The target is a DUF3846 domain-containing protein from Muribaculaceae, and the sequence shown may be a single domain of it.

Target sequence: MKEAIILHPDGREEKVSPANGNDFSLEDAQAIVGGLIEVIGLSDGNILVCNEEGKLNGLATNFKATGIARMQKAIFAYDYVVGKVLMCSSDMLL

The site includes a strand running from Ile37 to Ile40, a loop from Lys73 to Phe76, and the nonpolar side chains of Leu26, Leu93 and Leu94. The binder is a 65-residue miniprotein.

Starting design: QRVRFSFSGFFAKYEDVPPEIYEETIRRYEELLERLPLREAYELYQRVMRELERKAREYLRRRRQ

Folding the sequences together gives this model.
């Protein structure tokens, strides 16, 4: 059974597993982030899955996800990630 | 179904590379990435990121000469 992490804007980390044990459906990932998906590729083989319209919709800044993305140079140093974020290995989003 | 793939990591890493080096590559694949089945789209996204890096490194190498 593969496990992923939901990074909450309040700082909580929530372990989750795909219903089939291997990968999340697009619909499940959309439900987690609350909308259409944007994928941010990390340098360690993981991805951050976030809401494509999160900034437009005024979602709260996700400081943990922002820190991870900046540290891995996956976003600009002045950029930021918002809302609930699903962090998983890339093969888990299918 | 549509998933957007971020190229922000390339831009963050290669800030000194002018847009004409990468704009056409991103434009060429952007629409295809949105049409493909998700698994195939992600595989293509990884290949496009490697192509962008290769172009960026070639530009930077030639600039030094």
């Amino acid at each position: 059974m593969k496990e992923a992490i939901i990074l909450h804007p309040d700082g909580r980390e929530e372990k989750v597993s795909p219903a089939n044990g291997n990968d999340f459906s697009l619909e499940d990932a959309q439900a987690i982030v609350g909308g259409l998906i944007e994928v941010i590729g990390l340098s360690d083989g993981n991805i951050l899955v976030c809401n494509e319209e999160g900034k437009l919709n005024g979602l709260a800044t996700n400081f943990k996800a922002t820190g991870i993305a900046r540290m891995q140079k996956a976003i600009f140093a002045y950029d930021y990630v918002v809302g609930k974020v699903l962090m998983c290995s890339s093969d888990m989003l299918l | 179904q549509r998933v957007r793939f971020s190229f922000s990591g390339f831009f963050a890493k290669y800030e000194d590379v002018p847009p004409e080096i990468y704009e056409e590559t991103i434009r060429r694949y952007e629409e295809l990435l949105e049409r493909l089945p998700l698994r195939e789209a992600y595989e293509l996204y990884q290949r496009v990121m490697r192509e962008l890096e290769r172009k960026a490194r070639e530009y930077l190498r030639r600039r030094r000469q």

Each variant is compared with the parent, the best design so far. Every structure and every effect on binding described here comes from a computer model's assessment, and nothing is measured.

## Variant 1: Ser6 and Arg39

Q: What happens when S6A and R39A put alanine at two binder positions?

A: The pair is predicted to diminish binding. In the parent, Ser6 lies against target Glu38 and Ile40 and makes a backbone hydrogen bond with Val39, while Arg39 touches target Leu94. The variant has no reliable placement. Losing the hydroxyl or the long arginine side chain could be responsible.

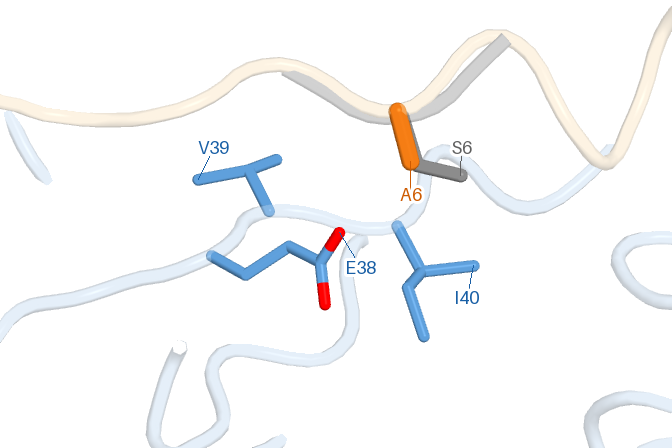
S6A beside target Glu38, Val39 and Ile40, with the old side chain gray, the new one orange and target residues blue. The close-ups each come from a single predicted structure, whose polar contacts are dashed; the description keeps to bonds found in a majority of the models.

## Variant 2: Phe11

Q: How does F11M, in the binder's first helix, affect binding?

A: It is a predicted gain, and this variant becomes the parent. Both phenylalanine and methionine rest against target Phe76. The contact partner is unchanged, but flexible methionine may fit that ring more comfortably.

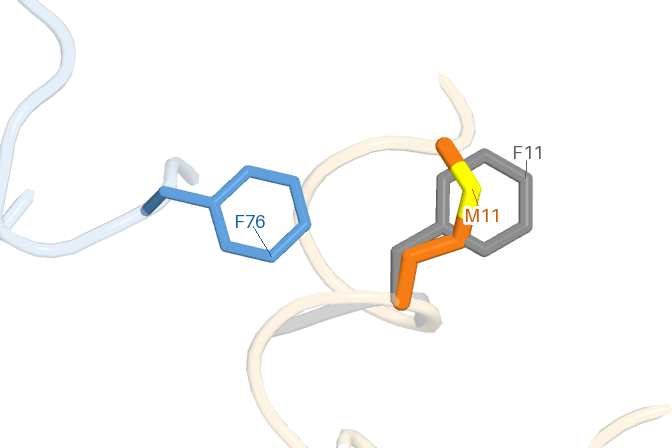
F11M with target Phe76.

## Variant 3: Val3

Q: What does V3Y do near the start of the binder?

A: The variant is predicted to bind far worse. Val3 makes a nonpolar contact with target Leu26, and with tyrosine the model cannot settle on a complex. The larger, hydroxyl-bearing ring probably fits poorly where compact valine sits.

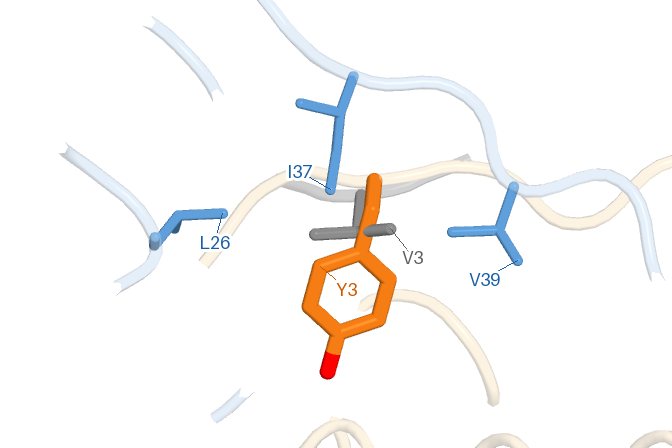
V3Y near target Leu26, Ile37 and Val39.

## Variant 4: Arg4, Phe5 and Glu15

Q: How do the loop mutations R4H, F5V and E15K fare together?

A: They bring a large predicted loss. Arg4 in the parent makes backbone hydrogen bonds with target Ile37 and Val39, touches Glu38 and forms a salt bridge with Glu52. Binder Phe5 covers target Val39, and Glu15 meets target Phe76. No dependable complex remains. Shorter side chains at 4 and 5, or the charge reversal at 15, could each contribute.

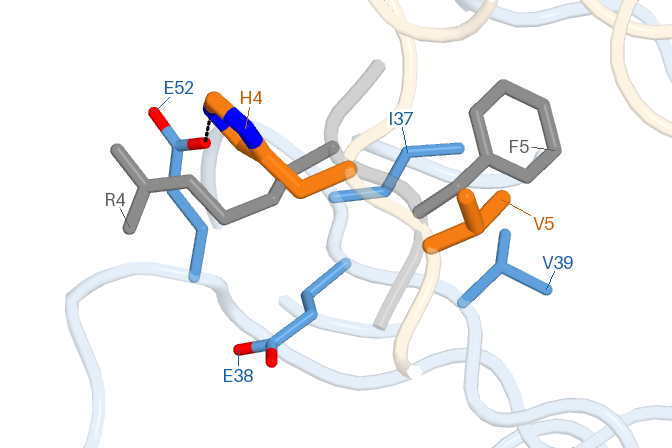
R4H and F5V with target Ile37, Glu38, Val39 and Glu52.

## Variant 5: Ser8, Ala12 and Glu15

Q: What follows from the larger side chains of S8L, A12W and E15Y?

A: By the model, this variant is much less likely to bind. Ser8 only grazes the target's Ala74 to Phe76 stretch, while Ala12 and Glu15 sit against Phe76. The variant's position is uncertain. Added bulk may crowd this target loop, though no single mutation can be blamed.

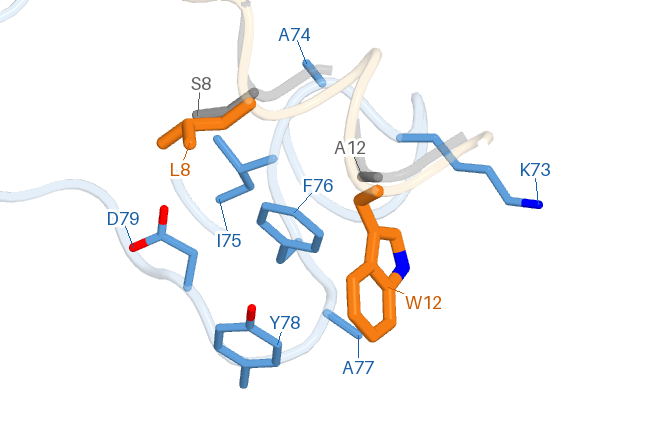
A12W and S8L laid onto the parent's pose, beside target Lys73 through Asp79.

## Variant 6: Arg57

Q: Does reversing a charge in the binder's third helix with R57E matter?

A: Predicted binding is about the same, so the parent stays. Neither arginine nor glutamate keeps a contact with the target here, which may explain why either charge is tolerated.

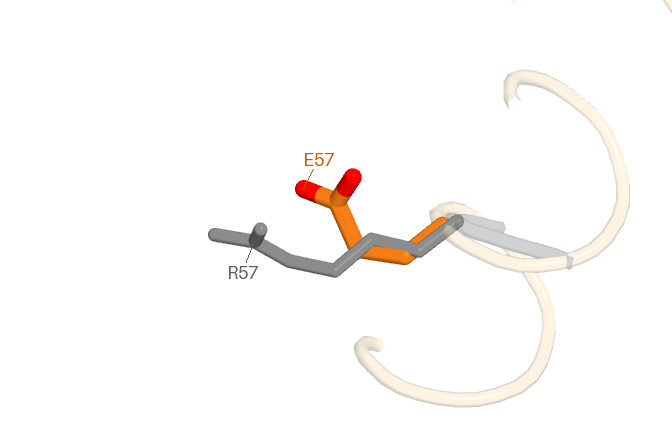
R57E, with no target residue close enough to draw.

## Variant 7: Gly9, Met11 and Leu52

Q: What is the combined effect of G9S, M11L and L52V?

A: The variant is predicted to bind worse. Gly9 makes a backbone hydrogen bond with target Ala74, whereas Ser9 simply touches Ala74 and bonds to the backbone of target Gly41. Leu11 scarcely reaches target Phe76, and binder position 52 has no lasting contact either way.

Elsewhere, binder Lys13, Arg39 and Tyr42 gain hydrogen bonds to the target backbone, while Ser6, Leu38 and Tyr42 lose packing against target Ile40, Leu93 and Ser90, respectively. The new bonds apparently do not make up for the altered fit.

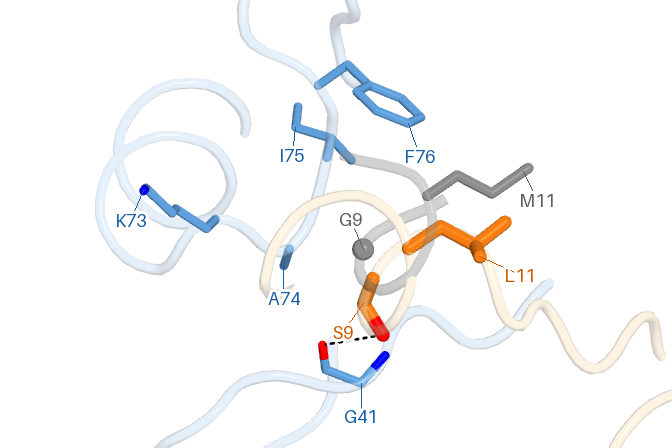
G9S and M11L near target Gly41 and Lys73 through Phe76.

## Variant 8: Val3, Ser6 and Tyr42

Q: What happens when V3Y is combined with S6M and Y42N?

A: The result is a large predicted loss. In the parent, Val3 touches target Leu26, Ser6 lies along the target strand, and Tyr42 meets target Ile47, Ser90 and Leu94. The model cannot place this variant with confidence. V3Y alone already has that effect, so little is learned about the other two mutations.

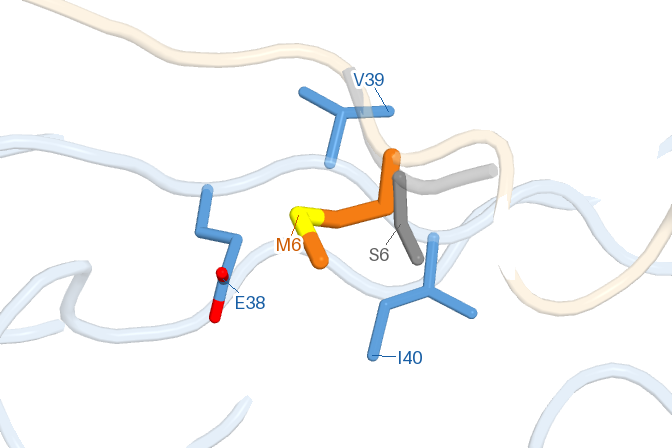
S6M beside target Glu38, Val39 and Ile40.

## Variant 9: Ala12

Q: How does the binder respond to A12L in its first helix?

A: The mutation is predicted to diminish binding. Alanine touches only target Phe76, while leucine also reaches Lys73 and Ile75. Binder Ser8 gains contact with Phe76, and Arg39 and Tyr42 bond to the target backbone. However, binder Val3, Ser6 and Glu15 lose their packing on target Leu26, Glu38 and Phe76, respectively. The bigger side chain seems to shift the binder, trading local contact for fit elsewhere.

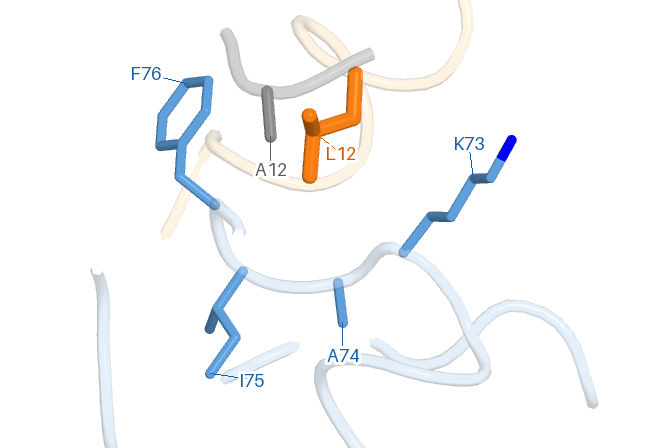
A12L with target Lys73, Ala74, Ile75 and Phe76.

## Variant 10: Gln1

Q: What does Q1Y do at the binder's amino terminus?

A: The model rates this variant less likely to bind. Glutamine and tyrosine both lie against target Leu26, so the contacts do not explain the difference.

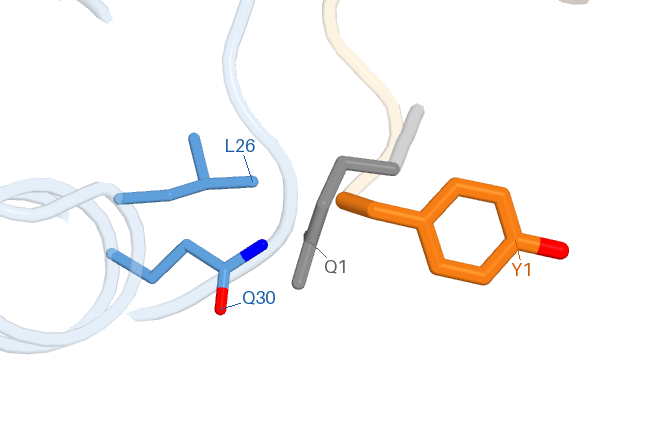
Q1Y near target Leu26 and Gln30.

## Variant 11: Gln1 and Leu38

Q: How does the pair Q1G and L38Q perform?

A: It is predicted to bind far worse. The parent's Gln1 touches target Leu26, and its Leu38, in the third helix, nestles against target Leu93 and Leu94. No convincing complex emerges for the variant. Polar glutamine plausibly suits those leucines poorly, but removing the first side chain may also count.

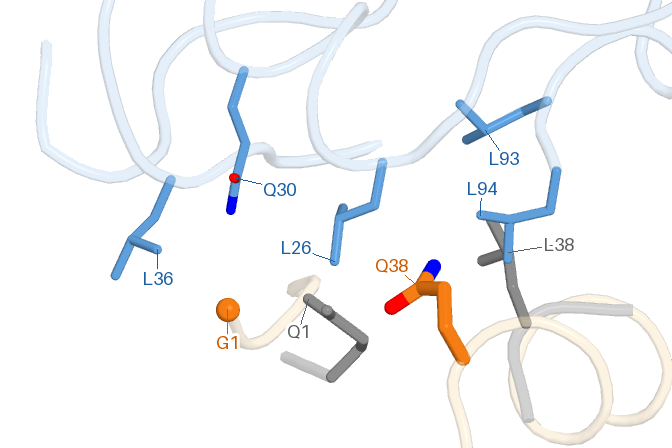
L38Q and Q1G with target Leu26, Gln30, Leu36, Leu93 and Leu94.

## Variant 12: Ile21, Leu33 and Glu40

Q: What comes of I21V, L33A and E40Q, in the binder's second and third helices?

A: Together they are predicted to boost binding, and all three pass into the new parent. None of these positions holds a contact with the target before or after, and binder Leu38 even loses touch with target Leu93. The contacts offer no explanation, though the binder's own packing or charge may be involved.

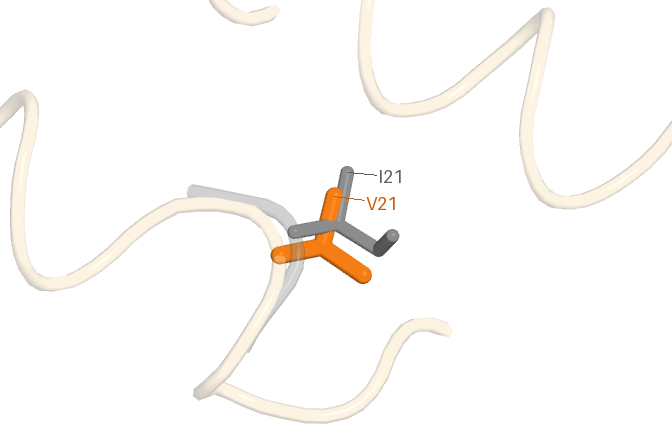
I21V, with no target residue near enough to show.

## Variant 13: Arg4

Q: What is the effect of R4M on its own?

A: It gives a large predicted loss. Arg4 pairs its backbone with target Ile37 and Val39 and lies against Glu38 and Glu52. With methionine, the complex is no longer well defined. Methionine is long and could make the same backbone bonds, which suggests that arginine's positive, hydrogen-bonding tip matters beside these glutamates.

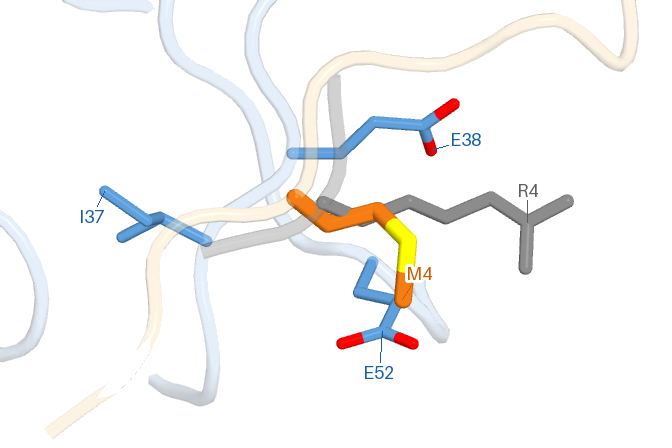
R4M with target Ile37, Glu38 and Glu52.

## Variant 14: Glu15

Q: How does E15P, in the loop after the binder's first helix, turn out?

A: The variant is much less likely to bind, by the model. Glu15 leans on target Phe76, and the proline version finds no trustworthy position. Proline may both remove that contact and force an unsuitable shape on the loop.

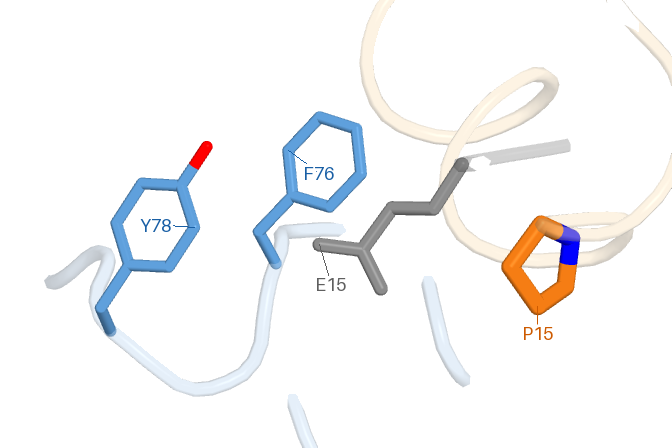
E15P near target Phe76 and Tyr78.

## Variant 15: Gly9, Arg39 and Tyr42

Q: What do G9D, R39M and Y42T do as a set?

A: They are predicted to diminish binding sharply. In the parent, Gly9 bonds to the backbone of target Ala74, Tyr42 rests on target Leu94, and Arg39 has no persistent contact. The variant cannot be placed reliably. Aspartate may crowd the close backbone approach and threonine may fall short of Leu94, but these effects are not separated.

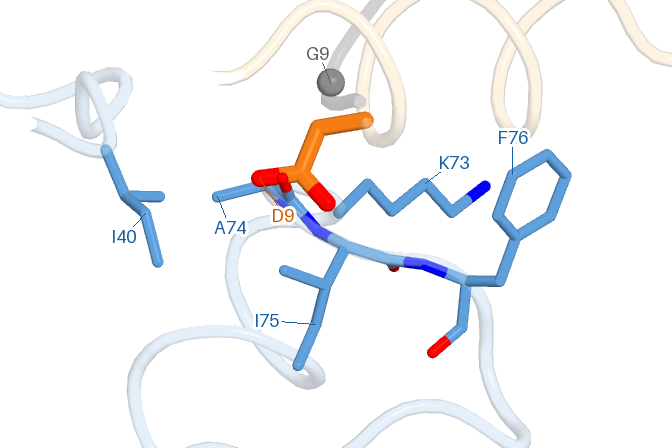
G9D laid onto the parent's pose, near target Ile40 and Lys73 through Phe76.

## Variant 16: Glu30 and Arg50

Q: What happens when E30R and R50E swap charges between the binder's second and third helices?

A: The swap is predicted to bind better and becomes the parent. Neither position maintains contact with the target in either design, and net charge is unchanged. Better charge pairing within the binder is one possible reason, but the interface contacts do not reveal the cause.

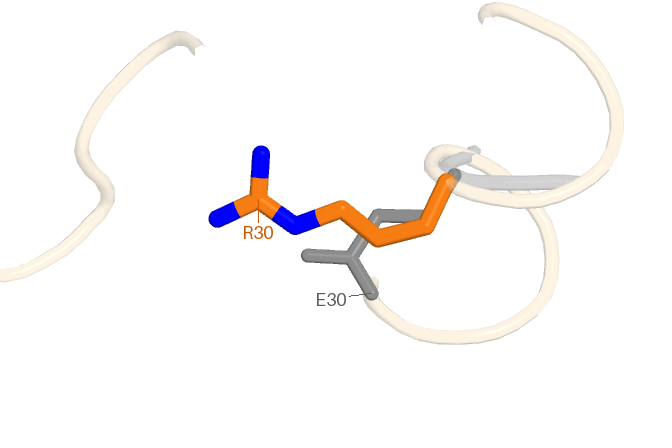
E30R, with no target residue within drawing range.

## Variant 17: Ala41

Q: How does A41G in the binder's third helix affect the design?

A: It is a predicted loss. Neither residue has a regular target contact. Glycine tends to destabilize helices, so it may loosen the support for binder Leu38 and Tyr42 nearby.

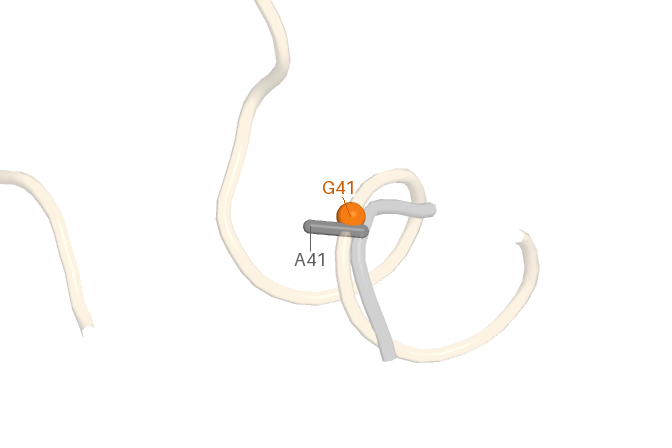
A41G, with no target residue close enough to appear.

## The resulting design

The best design is variant 16, which carries F11M, I21V, E30R, L33A, E40Q and R50E. It is predicted to bind far better than the starting design, and its interface is modelled with confidence.

Final design: QRVRFSFSGFMAKYEDVPPEVYEETIRRYRELAERLPLRQAYELYQRVMEELERKAREYLRRRRQ

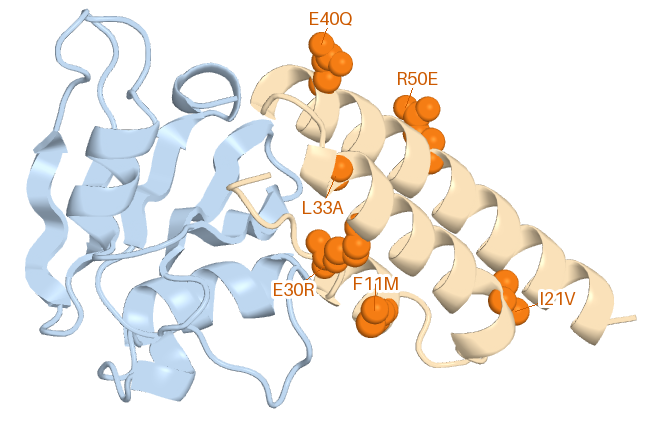
The final complex, with the target pale blue, the binder pale orange and side chains that differ from the start as orange spheres.

## What this target wants

The predictions favor a binder whose Arg4 and Ser6 make backbone hydrogen bonds along the target strand at Ile37 and Val39. They favor a compact nonpolar Val3 against target Leu26, and positively charged Arg4 beside target Glu38 and Glu52.

At the target's Ala74 to Phe76 loop, the preferred arrangement has a small Ala12, a flexible Met11 and Glu15 around Phe76, with Gly9 bonding to Ala74. Binder Phe5, Leu38 and Tyr42 provide nonpolar cover for target Leu94. The case for keeping these three, Ser6, Ser8 and Gly9 is less certain, since they are changed only in combinations.

The single mutations argue against tyrosine at binder positions 1 and 3, methionine at 4, leucine at 12, proline at 15 and glycine at 41. Extra contacts alone do not ensure a predicted gain, while some changes away from the interface bring one. The model favors preserving this close fit while tuning the helices behind it.